The target is a bacterial response regulatory domain-containing protein.

Target sequence: MATEETKQKILIIEDDFFIRELYEREFRNSGYAVFIASDGAEGLLKIEEEMPDIVLLDLMLPKLNGLDLLKTVKEKEELKKVPIVILTNVGQEPAIKRGFELGAAGYMVKSAYTPQQVVNEVKTYLK

Starting minibinder sequence: QKFIILPVAMEYGPISFRRIDLDLSPEEIKAYFKKSDKGFKAALKKFKNNPEISKRLRAAYKEMQKLWKDWLASQ

Backbone model:
């Protein structure tokens, strides 16, 4: 059985309570250690504190928006290796290109996926 | 220019995008293209009777194939 210390760590940065709780539950049920943040500033602190195996990042965040958070993380040598997958309802080509220019590992339009499908996609980024 | 933005289709139809760094080995990069190709073929078969989804899948698949062709030409 996986213990808490052997579970892969997922950080979900999402300001919508219902969406955040839905993904948290789905990832926990799939055997992950799940951490949450409800805004970009909390998200940055949680990345530094927890060093997650992957971050799921919404772009539409209060305080520090998701693209600014992504840029900040990828500019820091100690953090830039943490994979960040954008999971957002923003689906326009300029936002997608900007996310990858800033160092995103992937981009998913969350309205196109069930939570279980998101878990399945995230597995492909993990060892 | 240091990476490819690779369209990826899963068998359930939605299209996502994945960063493929060009400093990976050619074998690794080819494996990403092959996996994406397999996913698009499966999705197109599954959704052949849905014109809206099929149209989006075909457009993204054409883009993936162009990226693959361009990458092969650069080798």
């Amino acid at each position: 059985m996986a213990t808490e210390e052997t579970k892969q760590k997922i950080l979900i940065i999402e300001d919508d309570f219902f969406i955040r709780e839905l993904y948290e539950r789905e990832f926990r049920n799939s055997g992950y250690a799940v951490f949450i943040a409800s805004d970009g500033a909390e998200g940055l602190l949680k990345i530094e504190e927890e060093m997650p195996d992957i971050v799921l990042l919404d772009l539409m965040l209060p305080k520090l928006n998701g693209l600014d958070l992504l840029k900040t993380v990828k500019e820091k040598e100690e953090l830039k290796k943490v994979p960040i997958v954008i999971l957002t309802n923003v689906g326009q080509e300029p936002a997608i290109k900007r996310g990858f220019e800033l160092g995103a590992a992937g981009y998913m339009v969350k309205s196109a996926y069930t939570p279980q499908q998101v878990v399945n996609e995230v597995k492909t980024y993990l060892k | 220019q240091k990476f490819i933005i690779l369209p990826v289709a899963m068998e359930y139809g939605p299209i996502s995008f994945r960063r493929i760094d060009l400093d990976l080995s050619p074998e690794e990069i080819k494996a990403y293209f092959k996996k994406s190709d397999k996913g698009f073929k499966a999705a197109l078969k599954k959704f052949k009777n849905n014109p809206e989804i099929s149209k989006r899948l075909r457009a993204a698949y054409k883009e993936m194939q162009k990226l693959w062709k361009d990458w092969l030409a650069s080798q």

All structures and effects on binding described here are computational predictions, not measured results.

The first design changes isoleucine 5 to leucine. Ile5 lies in the binder's first strand, against the target's Lys97 and Phe100. The design scores far below the starting sequence, which remains the incumbent. The model cannot place it reliably on the target. Leucine is the same size but branches farther from the backbone, so shape probably matters here.

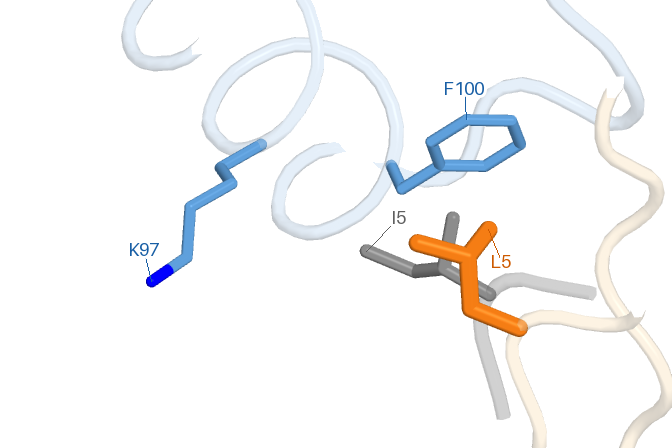
Isoleucine 5 to leucine beside target Lys97 and Phe100, with the old side chain gray, the new one orange and target residues blue. Here and below, any dashes link polar atoms that lie close in one sampled model; a bond that most other predictions lack is treated as absent in the text.

Next comes arginine 18 to tyrosine, in the binder's second strand. Arg18 hydrogen-bonds to both the backbone and side chain of target Thr124 and rests against Tyr125. Predicted binding is much weaker, and no dependable complex emerges. A rigid ring with one hydroxyl probably cannot reproduce the bonds made by arginine's guanidinium group.

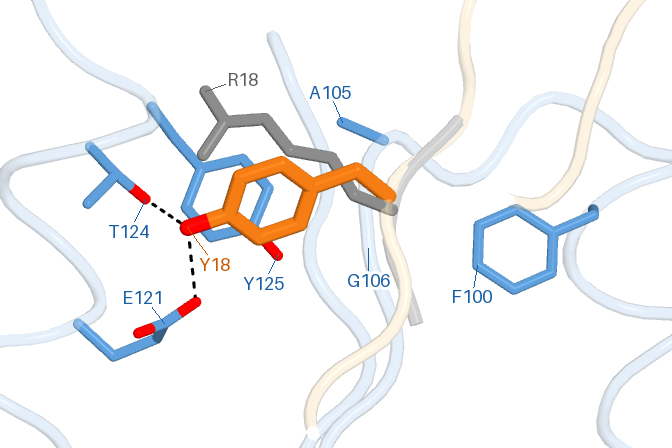
Arginine 18 to tyrosine near target Glu121, Thr124 and Tyr125.

One design pairs methionine 10 to isoleucine with phenylalanine 17 to isoleucine. Met10, in a loop, touches target Glu121. Phe17, in the second strand, contacts target Ile96 and Phe100 and forms a backbone hydrogen bond with Tyr107. The pair is a far poorer predicted binder, with an uncertain placement. Losing the ring may leave a hydrophobic patch uncovered, but either substitution could be responsible.

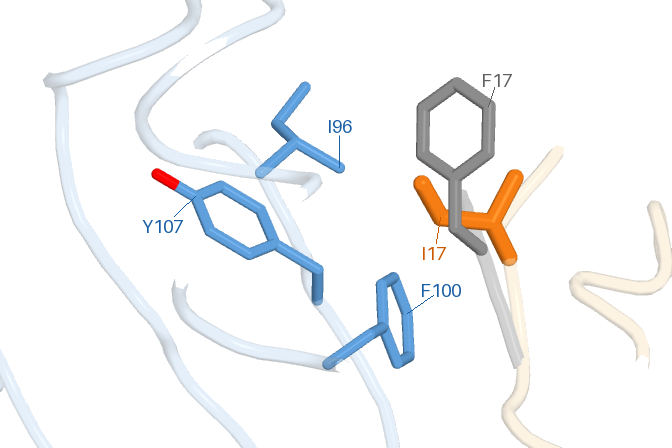
Phenylalanine 17 to isoleucine with target Ile96, Phe100 and Tyr107.

Isoleucine 5 to leucine returns, at the contact with target Lys97 and Phe100, together with lysine 35 to proline. Lys35 sits in the binder's first helix and has no lasting target contact. This design scores well below the incumbent and finds no reliable position. Proline can disrupt a helix, although Leu5 alone already gives a large drop.

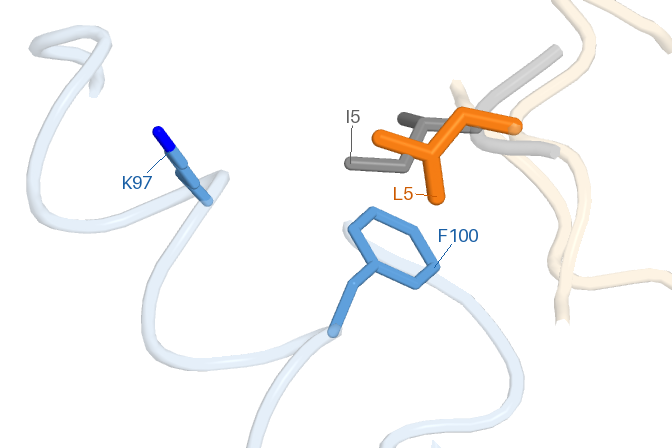
Isoleucine 5 to leucine next to target Lys97 and Phe100.

Methionine 10 to leucine, beside target Glu121, is combined with arginine 19 to phenylalanine. Arg19, in the second strand, touches target Phe100 and Ala105. Its side chain hydrogen-bonds to the backbone of Phe100, and its own backbone pairs with that of Ala105. The design is predicted to bind much more weakly, and its docking is unresolved. Phenylalanine cannot supply the side-chain hydrogen bond, a plausible cost that cannot be separated from the effect of Leu10.

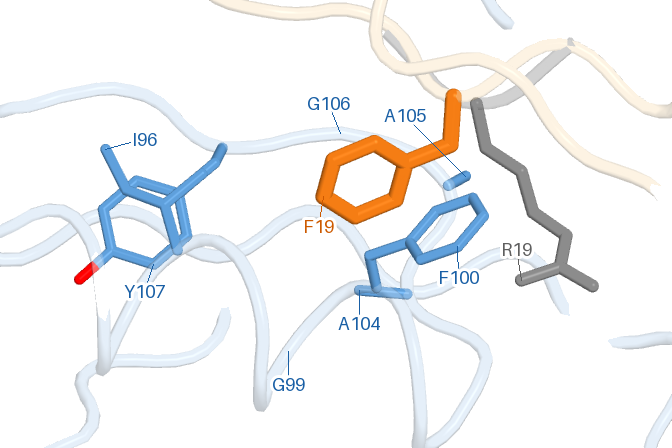
Arginine 19 to phenylalanine near target Phe100, Ala105 and Tyr107.

Lysine 35 to methionine alters the helix position that has no regular partner on the target. This design is predicted to bind more tightly and becomes the incumbent, so later designs carry Met35. The methionine makes no consistent target contact either, leaving the gain unexplained by its contacts. It might help by stabilizing the binder's own fold.

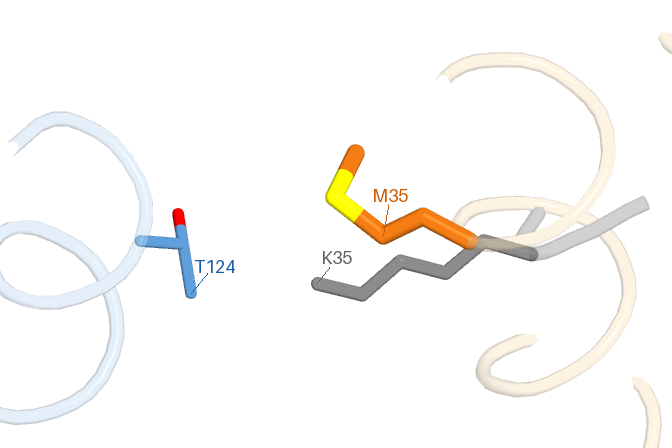
Lysine 35 to methionine, shown with target Thr124.

Arginine 18 to alanine shortens the binder side chain that meets target Thr124 and Tyr125. The result scores far below the incumbent, with no trustworthy arrangement of the chains. Alanine adds no bulk that could clash, which suggests that arginine's own interactions are valuable.

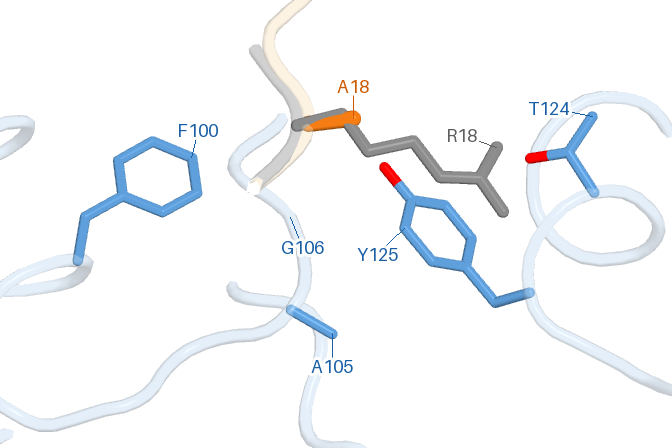
Arginine 18 to alanine near target Thr124 and Tyr125.

Phenylalanine 3 to alanine comes with phenylalanine 17 to lysine. In the incumbent, Phe3 of the first strand touches target Phe100 and Glu101, while Phe17 covers Ile96 and Phe100. Predicted binding weakens sharply, and the model settles on no clear complex. Both rings around the target's Phe100 are gone and a charge is introduced at a hydrophobic site; either change may contribute.

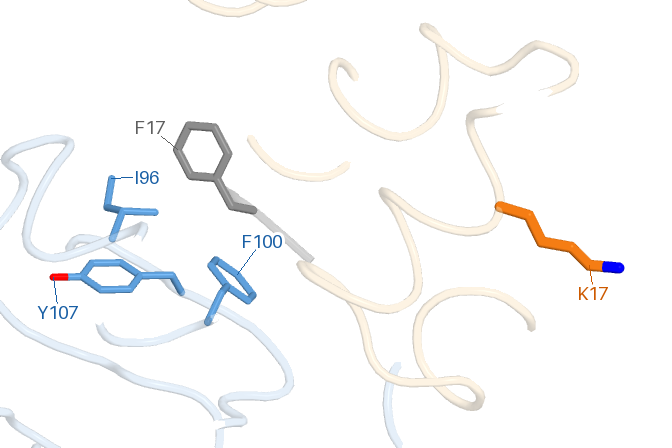
Phenylalanine 17 to lysine, overlaid on the earlier design's pose, with target Ile96, Phe100 and Tyr107.

Arginine 18 to leucine puts a hydrophobic side chain where the binder contacts target Thr124 and Tyr125. It makes a much poorer predicted binder that cannot be docked with confidence. Leucine could in principle lie against a tyrosine ring, but that apparently does not replace the hydrogen bonds to Thr124.

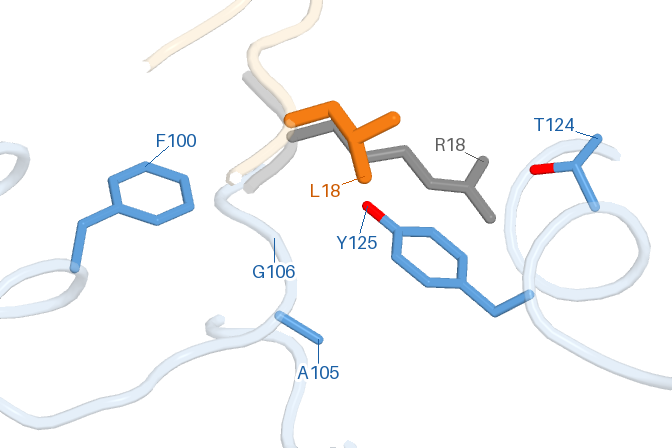
Arginine 18 to leucine, overlaid on the earlier design's pose, near target Thr124 and Tyr125.

Another design joins phenylalanine 3 to asparagine, at target Phe100 and Glu101, with phenylalanine 17 to leucine, at target Ile96 and Phe100. It falls far below the incumbent in predicted binding, and its position is unclear. Asparagine is polar and leucine is smaller than the ring it replaces, so hydrophobic contact probably suffers, though the share of each is unknown.

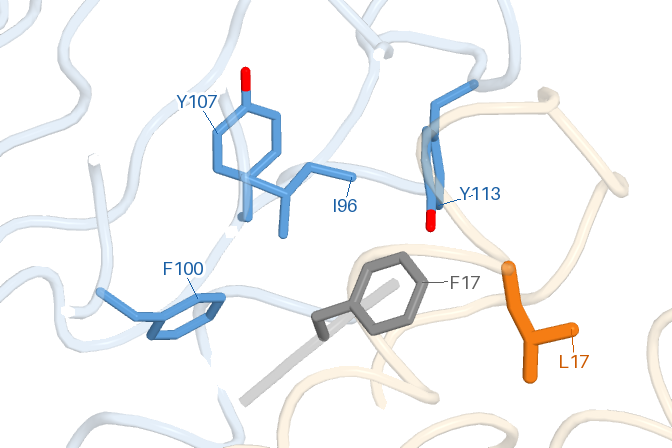
Phenylalanine 17 to leucine, overlaid on the earlier design's pose, with target Ile96, Phe100 and Tyr107.

Phenylalanine 3 to isoleucine, again at target Phe100 and Glu101, accompanies tyrosine 12 to tryptophan. The incumbent's Tyr12, in a loop, touches target Tyr113 and Gln117 and hydrogen-bonds to Glu121 and the backbone of Gln117. The design is a better predicted binder and takes over as the incumbent, carrying both substitutions forward.

Ile3 keeps the contact with Phe100 but loses Glu101. Trp12 gives up the bond to the Gln117 backbone, retains the one to Glu121, and spreads across Tyr113, Gln117, Asn120 and Glu121. The binder's Met10 also gains a contact with target Thr124. The larger indole may cover more surface while still donating a hydrogen bond, and isoleucine suits a strand, but neither substitution is tested alone.

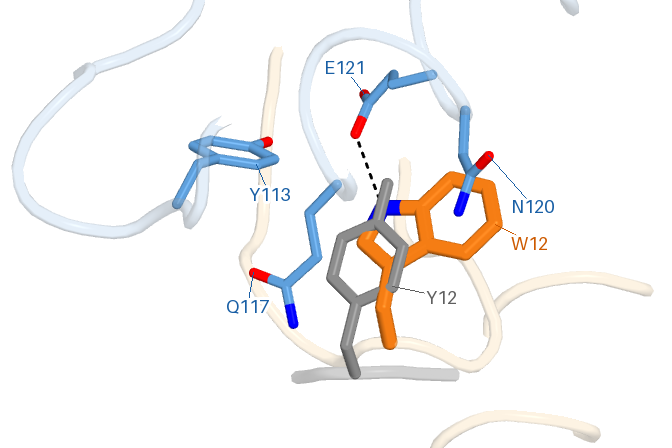
Tyrosine 12 to tryptophan with target Tyr113, Gln117, Asn120 and Glu121.

Arginine 18 to lysine keeps a positive charge by target Thr124 and Tyr125. The design is predicted to bind far more weakly than the new incumbent, and no credible complex forms. Charge alone appears insufficient: lysine lacks the reach and the flat array of hydrogen-bond donors that arginine offers.

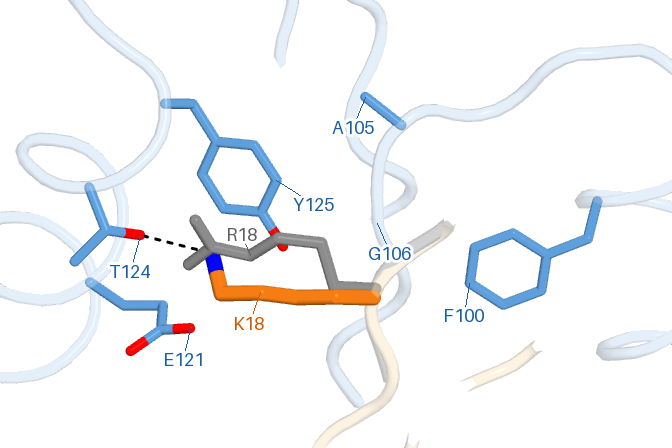
Arginine 18 to lysine near target Glu121, Thr124 and Tyr125.

Proline 14 to phenylalanine is tried with arginine 18 to methionine. Pro14 lies in the loop before the second strand and touches target Ala112 and Tyr113; Arg18 holds Thr124 and Tyr125. The combination scores far below the incumbent, with its placement in doubt. Methionine cannot replace arginine's hydrogen bonds, and phenylalanine may disturb the loop, but the effects are not separated.

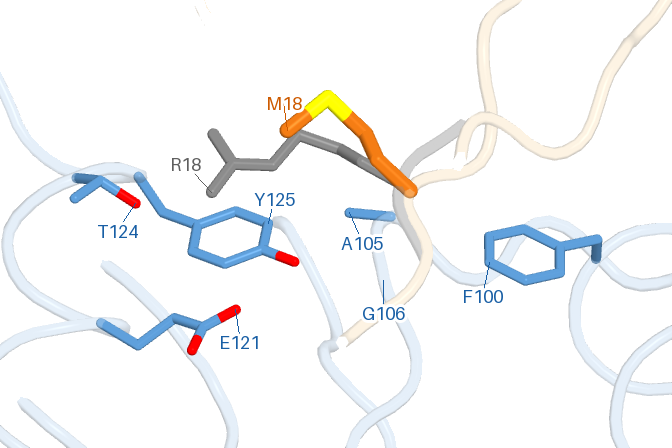
Arginine 18 to methionine, overlaid on the earlier design's pose, near target Thr124 and Tyr125.

Proline 14 to methionine changes only the loop residue facing target Ala112 and Tyr113. A much poorer predicted binder results, without a well-defined position. Proline restricts the backbone and may hold the loop in a shape that a flexible methionine does not maintain.

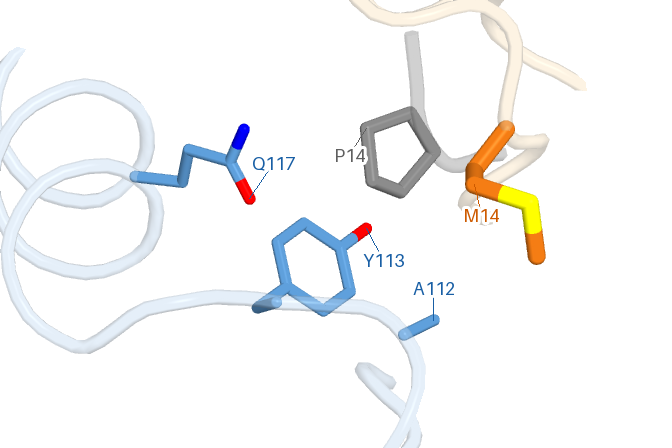
Proline 14 to methionine with target Ala112, Tyr113 and Gln117.

Proline 14 to isoleucine offers target Ala112 and Tyr113 a branched side chain. This design is predicted to bind much more weakly, and its docking is unreliable. Hydrophobicity seems not to be enough here; proline's compact ring or its backbone constraint is the likelier requirement.

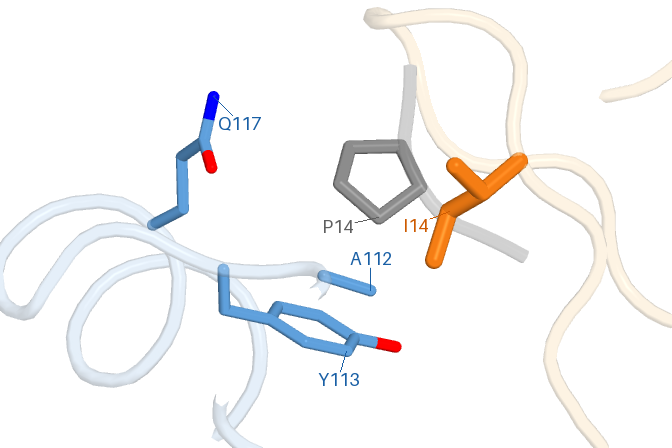
Proline 14 to isoleucine with target Ala112, Tyr113 and Gln117.

Phenylalanine 17 to histidine and arginine 18 to aspartate alter neighbors that contact target Ile96 and Phe100, and Thr124 and Tyr125, respectively. The design scores far below the incumbent and yields no convincing complex. Histidine is a smaller, more polar ring, while aspartate is short and brings a negative charge near target Glu121. Either could account for the loss.

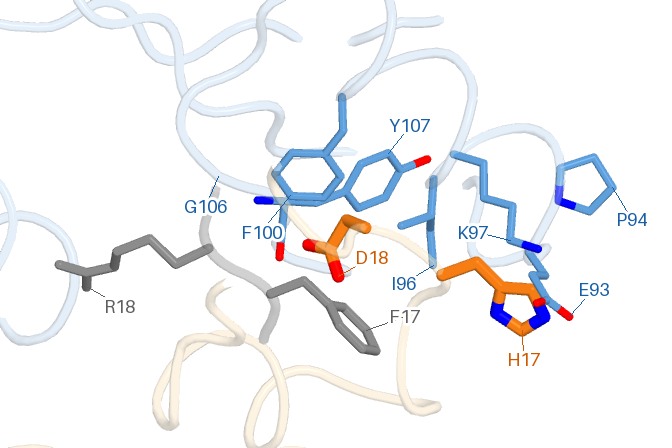
Phenylalanine 17 to histidine and arginine 18 to aspartate, overlaid on the earlier design's pose, with target Ile96, Phe100 and Tyr107.

Phenylalanine 17 to valine is a single substitution at the contact with target Ile96 and Phe100. Predicted binding is far weaker. Val17 still touches Phe100 and keeps the backbone bond to Tyr107, but it no longer reaches Ile96. Binder Trp12 gains a hydrogen bond through its backbone to target Gln117, evidently without making up the difference. Strand pairing survives, so the likely cost is the hydrophobic surface that the large ring covered.

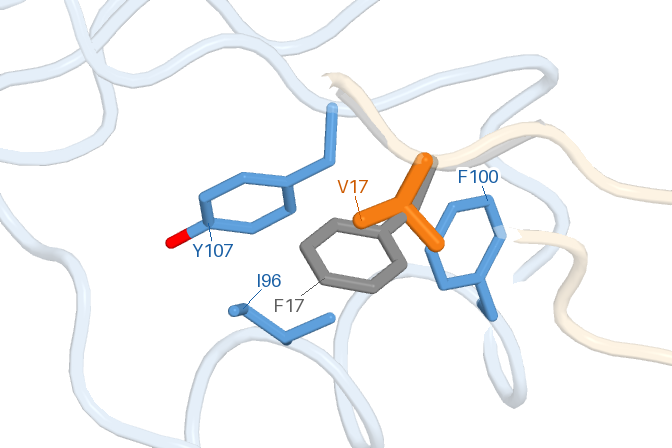
Phenylalanine 17 to valine with target Ile96, Phe100 and Tyr107.

Isoleucine 5 to methionine lengthens the side chain lying against target Lys97 and Phe100. The design is a far poorer predicted binder. Met5 keeps both contacts and adds Ile96, but binder Trp12 loses its contact and hydrogen bond with target Glu121, and Met10 shifts from Thr124 to Glu121. An added local contact can thus come with losses elsewhere. Like leucine, methionine lacks isoleucine's branch next to the backbone, which may help set this strand's position.

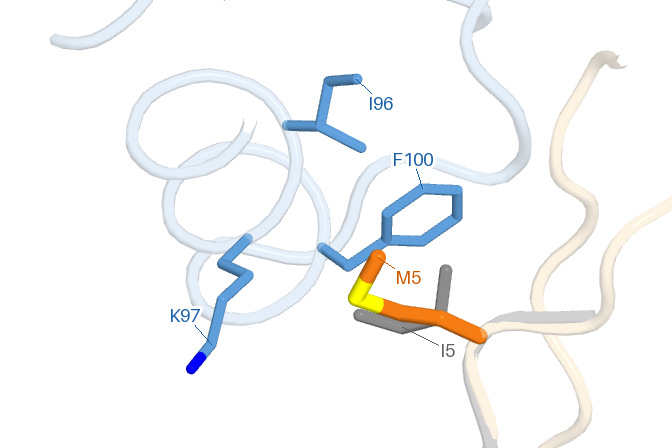
Isoleucine 5 to methionine with target Ile96, Lys97 and Phe100.

The best design overall combines lysine 35 to methionine, phenylalanine 3 to isoleucine and tyrosine 12 to tryptophan. It is predicted to bind more tightly than the starting design, and its interface is modelled with confidence.

Final sequence: QKIIILPVAMEWGPISFRRIDLDLSPEEIKAYFKMSDKGFKAALKKFKNNPEISKRLRAAYKEMQKLWKDWLASQ

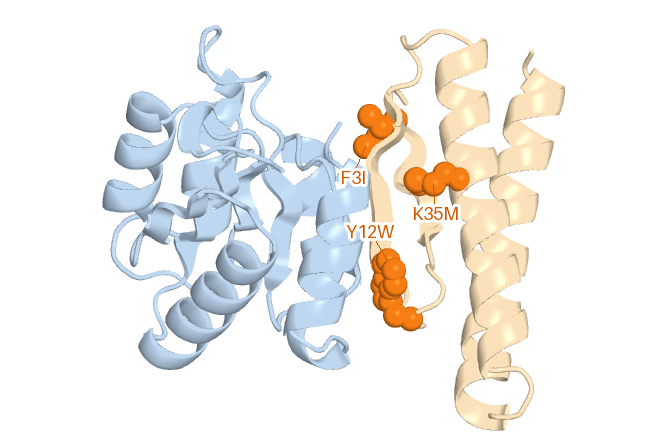
The final complex, with the target pale blue, the binder pale orange and the side chains that differ from the start as orange spheres.

The predictions favor a binder whose second strand pairs with the target's backbone at Ala105 and Tyr107, with hydrophobic side chains gathered around target Phe100. Binder position 17 needs a large nonpolar ring that also reaches Ile96, position 5 favors isoleucine, and position 3 accepts it. Arg18 appears to need its guanidinium group for target Thr124. Arg19 is worth keeping for its bond to the Phe100 backbone, although it is changed only as part of a pair.

In the loop, the predictions favor Pro14 against target Ala112 and Tyr113. The best design also has tryptophan at binder position 12, spanning target Tyr113 to Glu121, and methionine at 35, with no steady target contact. Its Met10 touches target Thr124, and its untested Ser16 touches Met108 and hydrogen-bonds to Glu121. The changes to avoid are shrinking Phe17, replacing Pro14 with a larger hydrophobic residue, and assuming that similar residues are interchangeable: both leucine for Ile5 and lysine for Arg18 are predicted to weaken binding greatly.